The starting design was an antibody Fv set against a SpoVT-AbrB domain-containing protein from Methanosarcinaceae. All structures and binding effects described here are model predictions, not experimental findings.

Target sequence: MIPAFSIDEKVRAYIRKSGKDFRLSTSPDGPVLLPIEEISPKSSDIKILIGSNILYVSKLQAKYIKKIDWPMVERYLNSSGESKA

Starting design: VH: QVQLVESGGGVVRPGRSLRLSCAASGFTVSKSDMNWVRQAPGKGLEWVAYILSDGGEKYYRDSVKGRFTISRDDSKNTLYLQMNSLRTEDTAVYYCARSANVIILNLGVSADKYVWGLGTTVTVSS VL: DIVMTQSPLSLSVTPGEPASISCRSSQSLVNKHGINRLDWYLQKPGHSPQLLIYLVSNRLSGVPDRFSGSGSGTEYTLKISRVEAEDVGVYYCMQTFQNPRTFGQGTKLEIK

Structure prediction before any mutation:
């Protein structure tokens, strides 16, 4: 019923401070968090409220993911050219 | 079993200091959002201070800013409220409280994410 | 600061009958996602407060289904469909929309 994966402290802090909403997606280097402006959430997604922002995770990914960790944010930051916060 | 136990309350004169402690068991204080809430005798609830699990950001009600400091000690799994320059209007029962740091909107939240202590009494009088 | 105003401040109810408690905020509690940041607490006599309902209408696990919450924007309601003796105490709404978090003044529920 409740998803078994955890969300690392550093990821939660980043999302809260960014003021952005994210969706868990994939890249050639593995899972990545992308802003919802780059990947639209689906109505069936799990919606995780972190401060004033939402992290969206598909039901399928929620079955397989054990942890949402900093490398998933880092892949976004590196591919987008945005500075790390 | 998730539990919170406050201590450190007492009777002090205005201008003095006290430190409240909140010992946690059944969960890790540094991984939870933690609150101090107070209740003056015969009055309602008043939120005092808040410390986030992620990054340790702290928030205070205006009337205590600069006088009170919320903090935690991970090695003792204990939350603190340092109260300096106490005033008679600070007289209250002080509760520590755990709150959920994430909420899954289309699922429920376990009750153990919202636990309160029994309170410790602070009386500030001349 | 967001002011939370409850009514009535005191309520006396015959066991088995319904109760309704209102909470009004001085500004909207709705965030950018349409989420109303309003919680309900009960403080039973001689006890510390306990959360009943989070985000308007979601009962915390273990809270009886006779408790329900509704509302949006600046107006919120807690209802008890059939009051029982164990429901006595003081009910508080609290906003988590912005800091500082603020409680209503409380509504004391008594049995007639």
């Amino acid at each position: 019923m409740i998803p078994a994966f955890s969300i690392d402290e550093k990821v939660r802090a980043y999302i809260r401070k960014s003021g952005k909403d994210f969706r868990l997606s994939t890249s050639p280097d593995g899972p990545v968090l992308l802003p919802i402006e780059e990947i639209s959430p689906k109505s069936s997604d799990i919606k995780i409220l972190i401060g004033s922002n939402i992290l969206y995770v598909s039901k399928l990914q929620a079955k397989y993911i054990k942890k949402i960790d900093w490398p998933m944010v880092e892949r976004y930051l590196n591919s987008s050219g945005e500075s790390k916060a | 079993q998730v539990q919170l136990v406050e201590s450190g309350g007492g009777v002090v004169r205005p201008g003095r200091s006290l430190r409240l402690s909140c010992a946690a068991s059944g969960f890790t204080v540094s991984k939870s959002d933690m609150n101090w809430v107070r209740q003056a005798p015969g009055k309602g609830l008043e939120w005092v201070a808040y410390i986030l699990s992620d990054g340790g950001e702290k928030y205070y009600r205006d009337s205590v800013k600069g006088r009170f400091t919320i903090s935690r000690d991970d090695s003792k799994n204990t939350l603190y409220l340092q109260m300096n320059s106490l005033r008679t209007e600070d007289t209250a029962v002080y509760y520590c409280a755990r709150s959920a740091n994430v909420i899954i909107l289309n699922l429920g939240v376990s009750a153990d994410k919202y636990v309160w202590g029994l309170g410790t009494t602070v009386t500030v009088s001349s | 600061d967001i002011v939370m105003t409850q009514s009535p401040l005191s309520l006396s109810v015959t066991p088995g009958e319904p109760a309704s408690i209102s909470c009004r905020s001085s500004q909207s509690l709705v965030n950018k996602h349409g989420i109303n940041r309003l919680d309900w607490y009960l403080q039973k006599p001689g006890h510390s407060p306990q959360l009943l309902i989070y985000l308007v209408s979601n009962r915390l696990s273990g809270v009886p289904d006779r408790f329900s919450g509704s509302g949006s924007g600046t107006e919120y309601t807690l209802k008890i469909s059939r009051v029982e003796a164990e429901d006595v105490g003081v009910y508080y709404c609290m906003q988590t929309f912005q800091n500082p978090r603020t409680f209503g003044q409380g509504t004391k529920l008594e049995i007639k």

Residues are numbered sequentially along each chain. In CDR-H3, heavy Ile103 and Leu105 paired backbone to backbone with a target strand at Leu49 and Lys47. CDR-H2 lay against a target helix, where heavy Asp54 and Glu57 formed salt bridges with Arg16. CDR-L1 reached target Asp21, Leu49 and the region from Gly51 to Ile54. This design was the first reference, the best design so far against which a variant was judged.

## Variant 1: heavy Leu52Arg

The predicted interaction between the target and the heavy Leu52Arg variant was essentially unaffected. Arginine rested against target Arg16 as leucine had, but brought like charges together. Heavy Val102 gained packing with target Arg12 while heavy Ser53 lost its hydrogen bond to that residue. Gains and losses may have cancelled, and the reference stood.

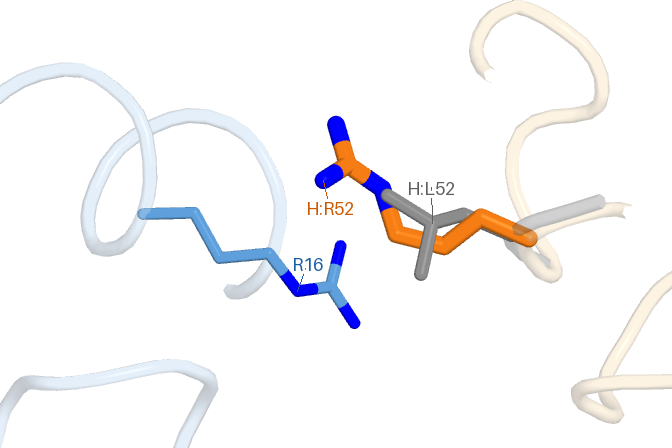
Heavy Leu52Arg beside target Arg16, with the old side chain in gray, the new one in orange and the target in blue. Only one of the repeated predictions is pictured each time, with dashes for its possible hydrogen bonds; some don't hold up in repeat predictions, and the text doesn't count them.

## Variant 2: heavy Asn101Trp

With heavy Asn101Trp, modelled binding became far worse. The asparagine, in CDR-H3, had only grazed target Arg12 and Leu49, yet the variant could not be placed reliably on the target. A bulky indole may have crowded the interface or distorted the loop. Asparagine was kept.

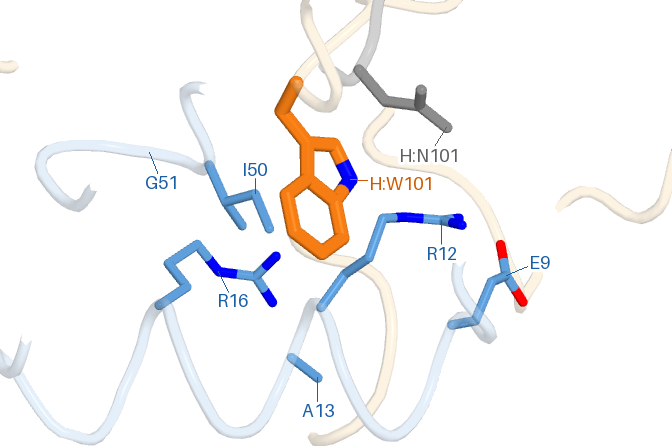
Heavy Asn101Trp with target Glu9, Arg12, Ala13, Arg16, Ile50 and Gly51.

## Variant 3: heavy Leu105Glu, light Ile35Leu/Arg37Ser

Heavy Leu105Glu with light Ile35Leu/Arg37Ser was predicted to bind far more loosely than the reference and was dropped. Heavy Leu105 had nestled among target Lys47, Leu49 and Ile54, light Ile35 had touched target Leu49, and light Arg37 had hydrogen-bonded to the backbone of target Gly51. No dependable pose emerged for the variant. Burying a carboxylate on a nonpolar patch is a plausible cost, although the three effects could not be separated.

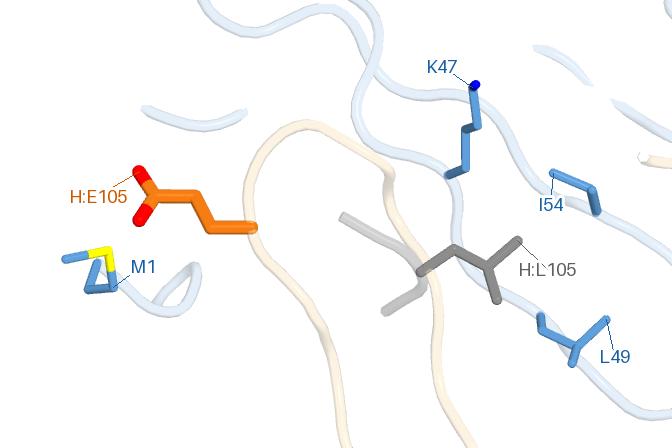
Heavy Leu105Glu, laid onto the earlier design's pose, with target Met1, Lys47, Leu49 and Ile54.

## Variant 4: heavy Leu105Tyr

Versus the reference, heavy Leu105Tyr bound far worse in the model. Replacing this leucine alone was enough to leave the binding mode uncertain. The surface formed by target Lys47, Leu49 and Ile54 perhaps could not accommodate a long, rigid phenol, and leucine stayed.

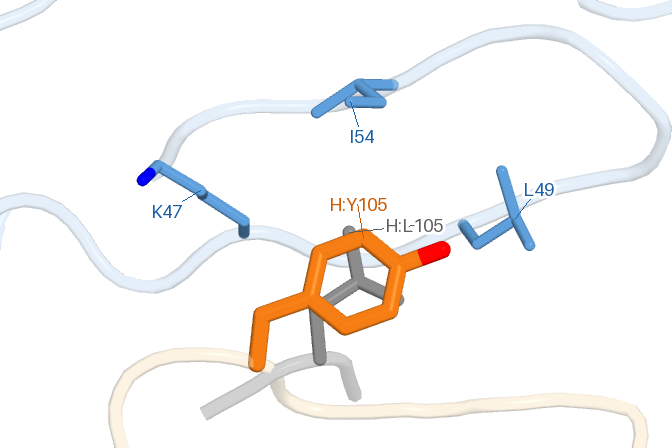
Heavy Leu105Tyr with target Lys47, Leu49 and Ile54.

## Variant 5: light Arg37Phe

According to the model, light Arg37Phe greatly enhanced binding. This CDR-L1 position exchanged a hydrogen bond to the backbone of target Gly51 for packing against target Leu49. Nearby, light Asn31 gained hydrogen bonds to target Ser52, and light Lys32 a salt bridge to target Asp21. The ring probably suited the nonpolar leucine better than a charged group did and helped the loop settle. This variant became the reference.

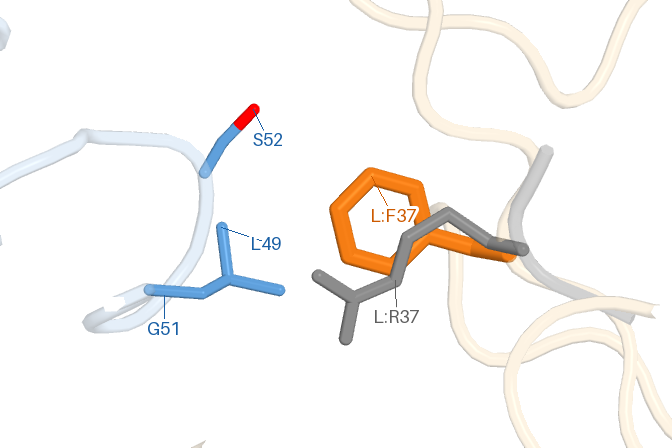
Light Arg37Phe with target Leu49, Gly51 and Ser52.

## Variant 6: light Phe37Asp

The computed interaction between the target and the light Phe37Asp variant suffered badly. Aspartate made no lasting contact where the ring had met target Leu49, and the light chain's new hydrogen bonds to target Ser52 and salt bridge to target Asp21 disappeared. A short, charged side chain seemed unable to cover this surface, so phenylalanine remained.

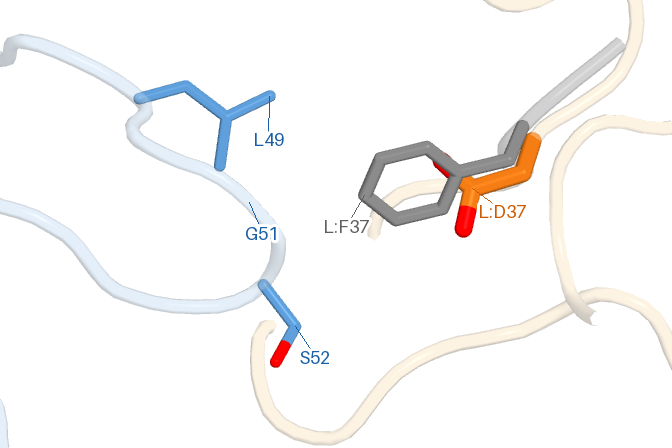
Light Phe37Asp with target Leu49, Gly51 and Ser52.

## Variant 7: heavy Leu52Arg

When heavy Leu52Arg was made alongside light Phe37, predicted binding got worse. Arginine again took leucine's place against the like-charged target Arg16. Heavy Asn101 and Val102 gained contacts with target Arg12, but heavy Ser53 lost its hydrogen bond there, and heavy Asp54 its packing with target Arg12 and Ala13. The trade resembled that of variant 1 and did not clearly explain the poorer result. The reference was unchanged.

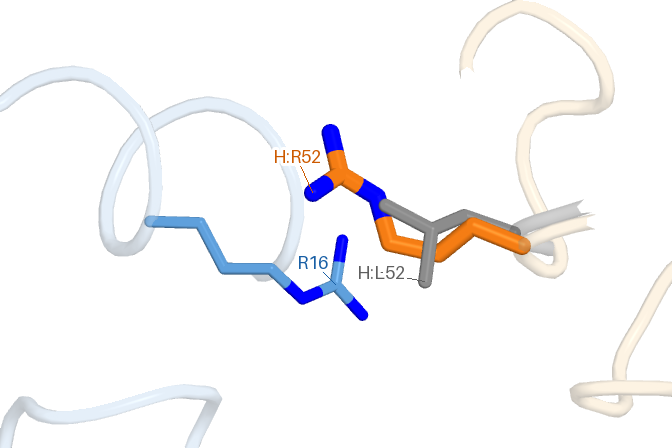
Heavy Leu52Arg beside target Arg16.

## Variant 8: heavy Ser53Tyr/Leu105Arg/Leu107Phe

Heavy Ser53Tyr/Leu105Arg/Leu107Phe was expected to bind much more weakly than the reference and was set aside. Tyrosine replaced serine's hydrogen bond to target Arg12 with packing and bonds to the helix backbone, while phenylalanine touched target Ile2 as well as Met1 and Pro3. Heavy Arg105, however, held only target Lys47, losing Leu49 and Ile54, and heavy Asp54 lost its salt bridge to target Arg16. These losses may have dominated, though no single substitution could be blamed.

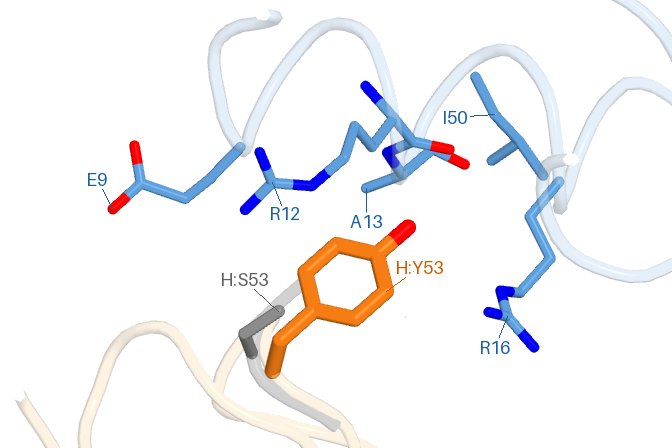
Heavy Ser53Tyr with target Glu9, Arg12, Ala13, Arg16 and Ile50.

## Variant 9: heavy Gly108Lys, light Lys32Arg/Val56Ala

Compared with the reference, heavy Gly108Lys with light Lys32Arg/Val56Ala was computed to bind better. Light Arg32 kept lysine's salt bridge to target Asp21 and hydrogen-bonded to target Asn53 instead of the Gly19 backbone. The other two positions had no persistent target contact before or after, although light Leu55, next to the new alanine, now touched target Leu49. Individual contributions were unresolved, and all three substitutions entered the new reference.

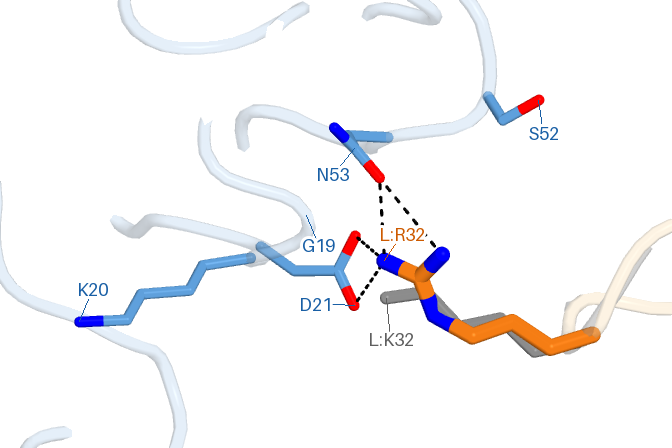
Light Lys32Arg with target Gly19, Lys20, Asp21, Ser52 and Asn53.

## Variant 10: heavy Ile104Tyr/Leu105Ile, light Leu55Tyr

In the model, heavy Ile104Tyr/Leu105Ile with light Leu55Tyr sharply diminished binding. Heavy Tyr104 added target Ile46 and Ile48 to the existing Pro3 contact, heavy Ile105 preserved the strand pairing and nonpolar packing, and light Tyr55 still met target Leu49. The contacts therefore did not explain the decline. None of the substitutions was retained.

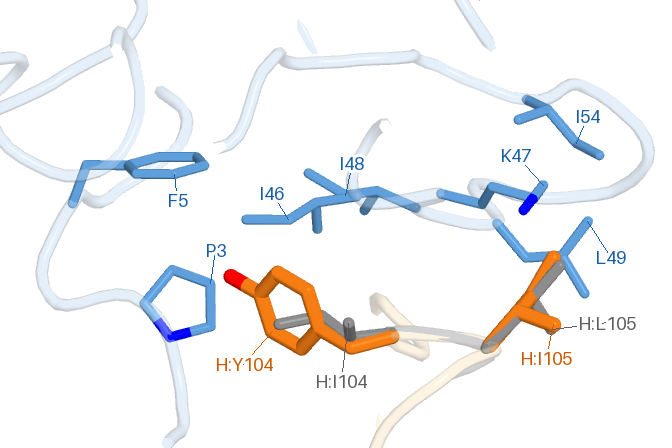
Heavy Ile104Tyr/Leu105Ile with target Pro3, Phe5, Ile46 to Leu49, and Ile54.

## Variant 11: heavy Leu52Arg

With heavy Leu52Arg added to variant 9, the predicted interaction with the target benefited, giving a new reference. Arginine once more maintained leucine's packing against target Arg16 despite their shared charge. Heavy Asn101 gained a hydrogen bond to target Arg12, and heavy Asn106 engaged target Ile46 and the Asp45 backbone. This time heavy Ser53 and Asp54 gave up nothing, suggesting that the substitution's value depended on how the surrounding design accommodated it.

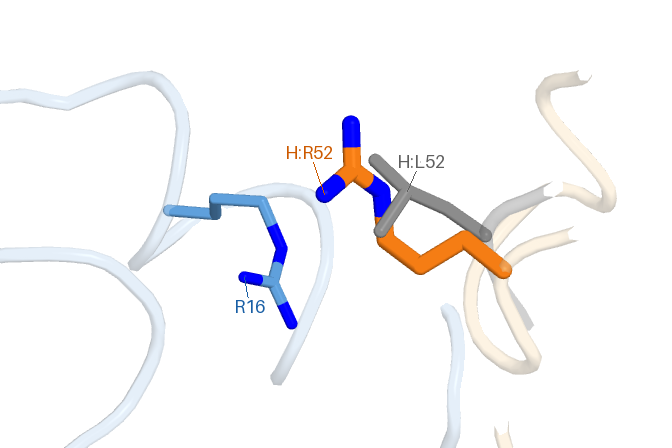
Heavy Leu52Arg beside target Arg16.

## Variant 12: heavy Asp54Gln

In the case of heavy Asp54Gln, modelled binding worsened. Aspartate had formed salt bridges with target Arg12 and Arg16, whereas neutral glutamine hydrogen-bonded to Arg12 and the Glu9 backbone. Heavy Glu57 also lost a salt bridge to target Lys17 and lay near the like-charged target Glu9. Negative charge appeared useful beside the two arginines, and aspartate was kept.

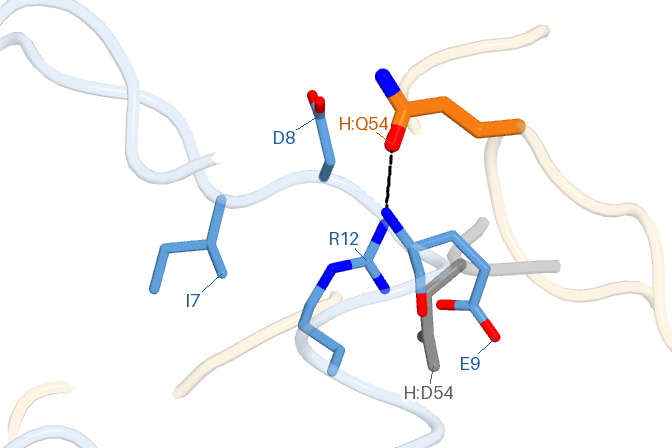
Heavy Asp54Gln, with the old binder laid onto the new pose, near target Ile7, Asp8, Glu9 and Arg12.

## Variant 13: heavy Arg52Gln/Asp54Trp/Ile103Tyr

Heavy Arg52Gln/Asp54Trp/Ile103Tyr gave a looser predicted complex than the reference and went no further. Glutamine stayed against target Arg16 without the charge conflict, and tyrosine added packing to the backbone bond with target Leu49. Tryptophan lay on target Glu9, Lys10 and Ala13 but forfeited aspartate's salt bridges. That loss may have mattered, as in variant 12, even though heavy Asp33 now paired with target Arg16; the combination left the cause open.

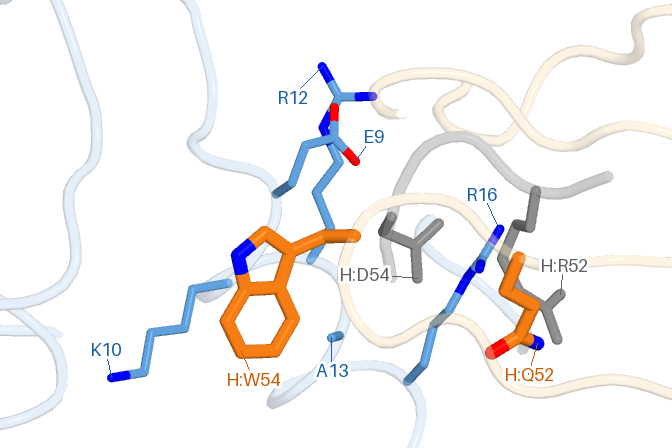
Heavy Arg52Gln/Asp54Trp with target Glu9, Lys10, Arg12, Ala13 and Arg16.

## Variant 14: heavy Leu105Met

Against the reference, heavy Leu105Met was predicted to bind worse. Methionine preserved the backbone bond and the packing with target Lys47 and Leu49, but missed Ile54. Heavy Asp54 also lost its hold on target Arg12. Hydrophobicity alone seemed insufficient, with leucine's branched tip probably fitting better, and leucine was retained.

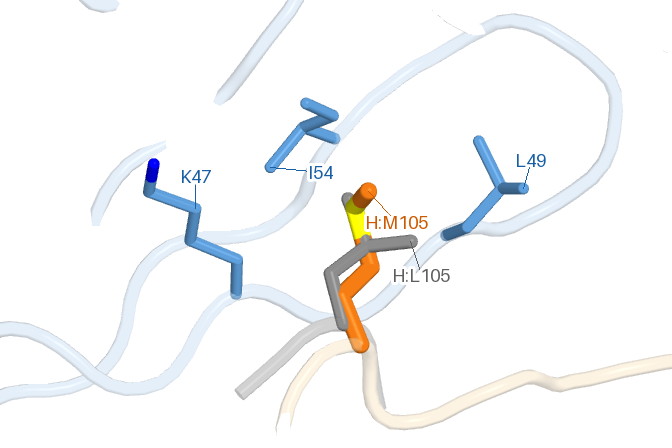
Heavy Leu105Met with target Lys47, Leu49 and Ile54.

## Variant 15: light Phe37Leu

By the model's account, light Phe37Leu greatly diminished binding. Leucine did not sustain the ring's contact with target Leu49, and heavy Ser53 and Asp54 lost interactions with target Arg12. The position apparently needed the reach and broad face of phenylalanine as well as its nonpolar character. The reference stood.

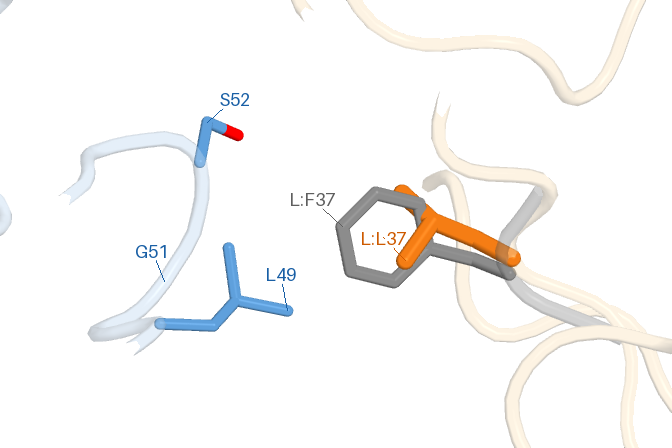
Light Phe37Leu with target Leu49, Gly51 and Ser52.

## The resulting design

Variant 11 was the best overall, carrying heavy Leu52Arg/Gly108Lys and light Lys32Arg/Arg37Phe/Val56Ala. It was predicted to bind far better than the starting design, with a confidently modelled interface.

Final design: VH: QVQLVESGGGVVRPGRSLRLSCAASGFTVSKSDMNWVRQAPGKGLEWVAYIRSDGGEKYYRDSVKGRFTISRDDSKNTLYLQMNSLRTEDTAVYYCARSANVIILNLKVSADKYVWGLGTTVTVSS VL: DIVMTQSPLSLSVTPGEPASISCRSSQSLVNRHGINFLDWYLQKPGHSPQLLIYLASNRLSGVPDRFSGSGSGTEYTLKISRVEAEDVGVYYCMQTFQNPRTFGQGTKLEIK

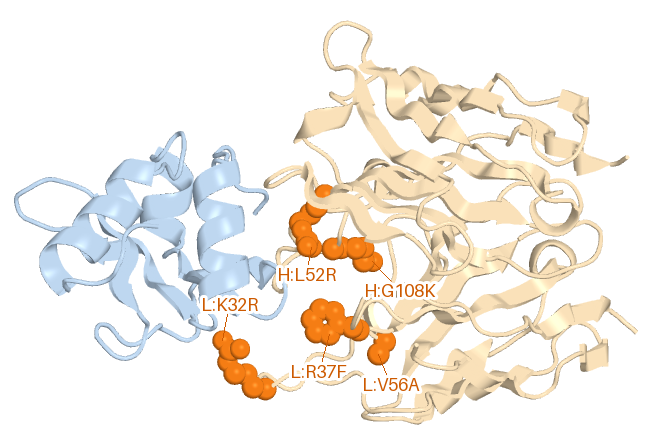
The final complex, with the target in pale blue, the binder in pale orange and side chains that differ from the start as orange spheres.

## What the target asked of a binder

The predictions favored backbone pairing with the target strand through heavy Ile103 and Leu105, together with well-fitted nonpolar cover around target Leu49. Leucine was preferred at heavy 105 and phenylalanine at light 37, accompanied by light Ile35 and Leu55. Polar contacts flanked this patch: an acidic side chain at heavy 54 faced target Arg12 and Arg16, and a basic one at light 32 faced target Asp21. Arginine at heavy 52 helped in only one of three backgrounds and offered no general rule.

The predictions argued against tryptophan at heavy 101, reshaping heavy Leu105, charged or smaller aliphatic residues at light 37, and neutralizing heavy Asp54. They also gave no support to adding aromatic bulk simply to touch more of the target, since the combinations that did so fared worse.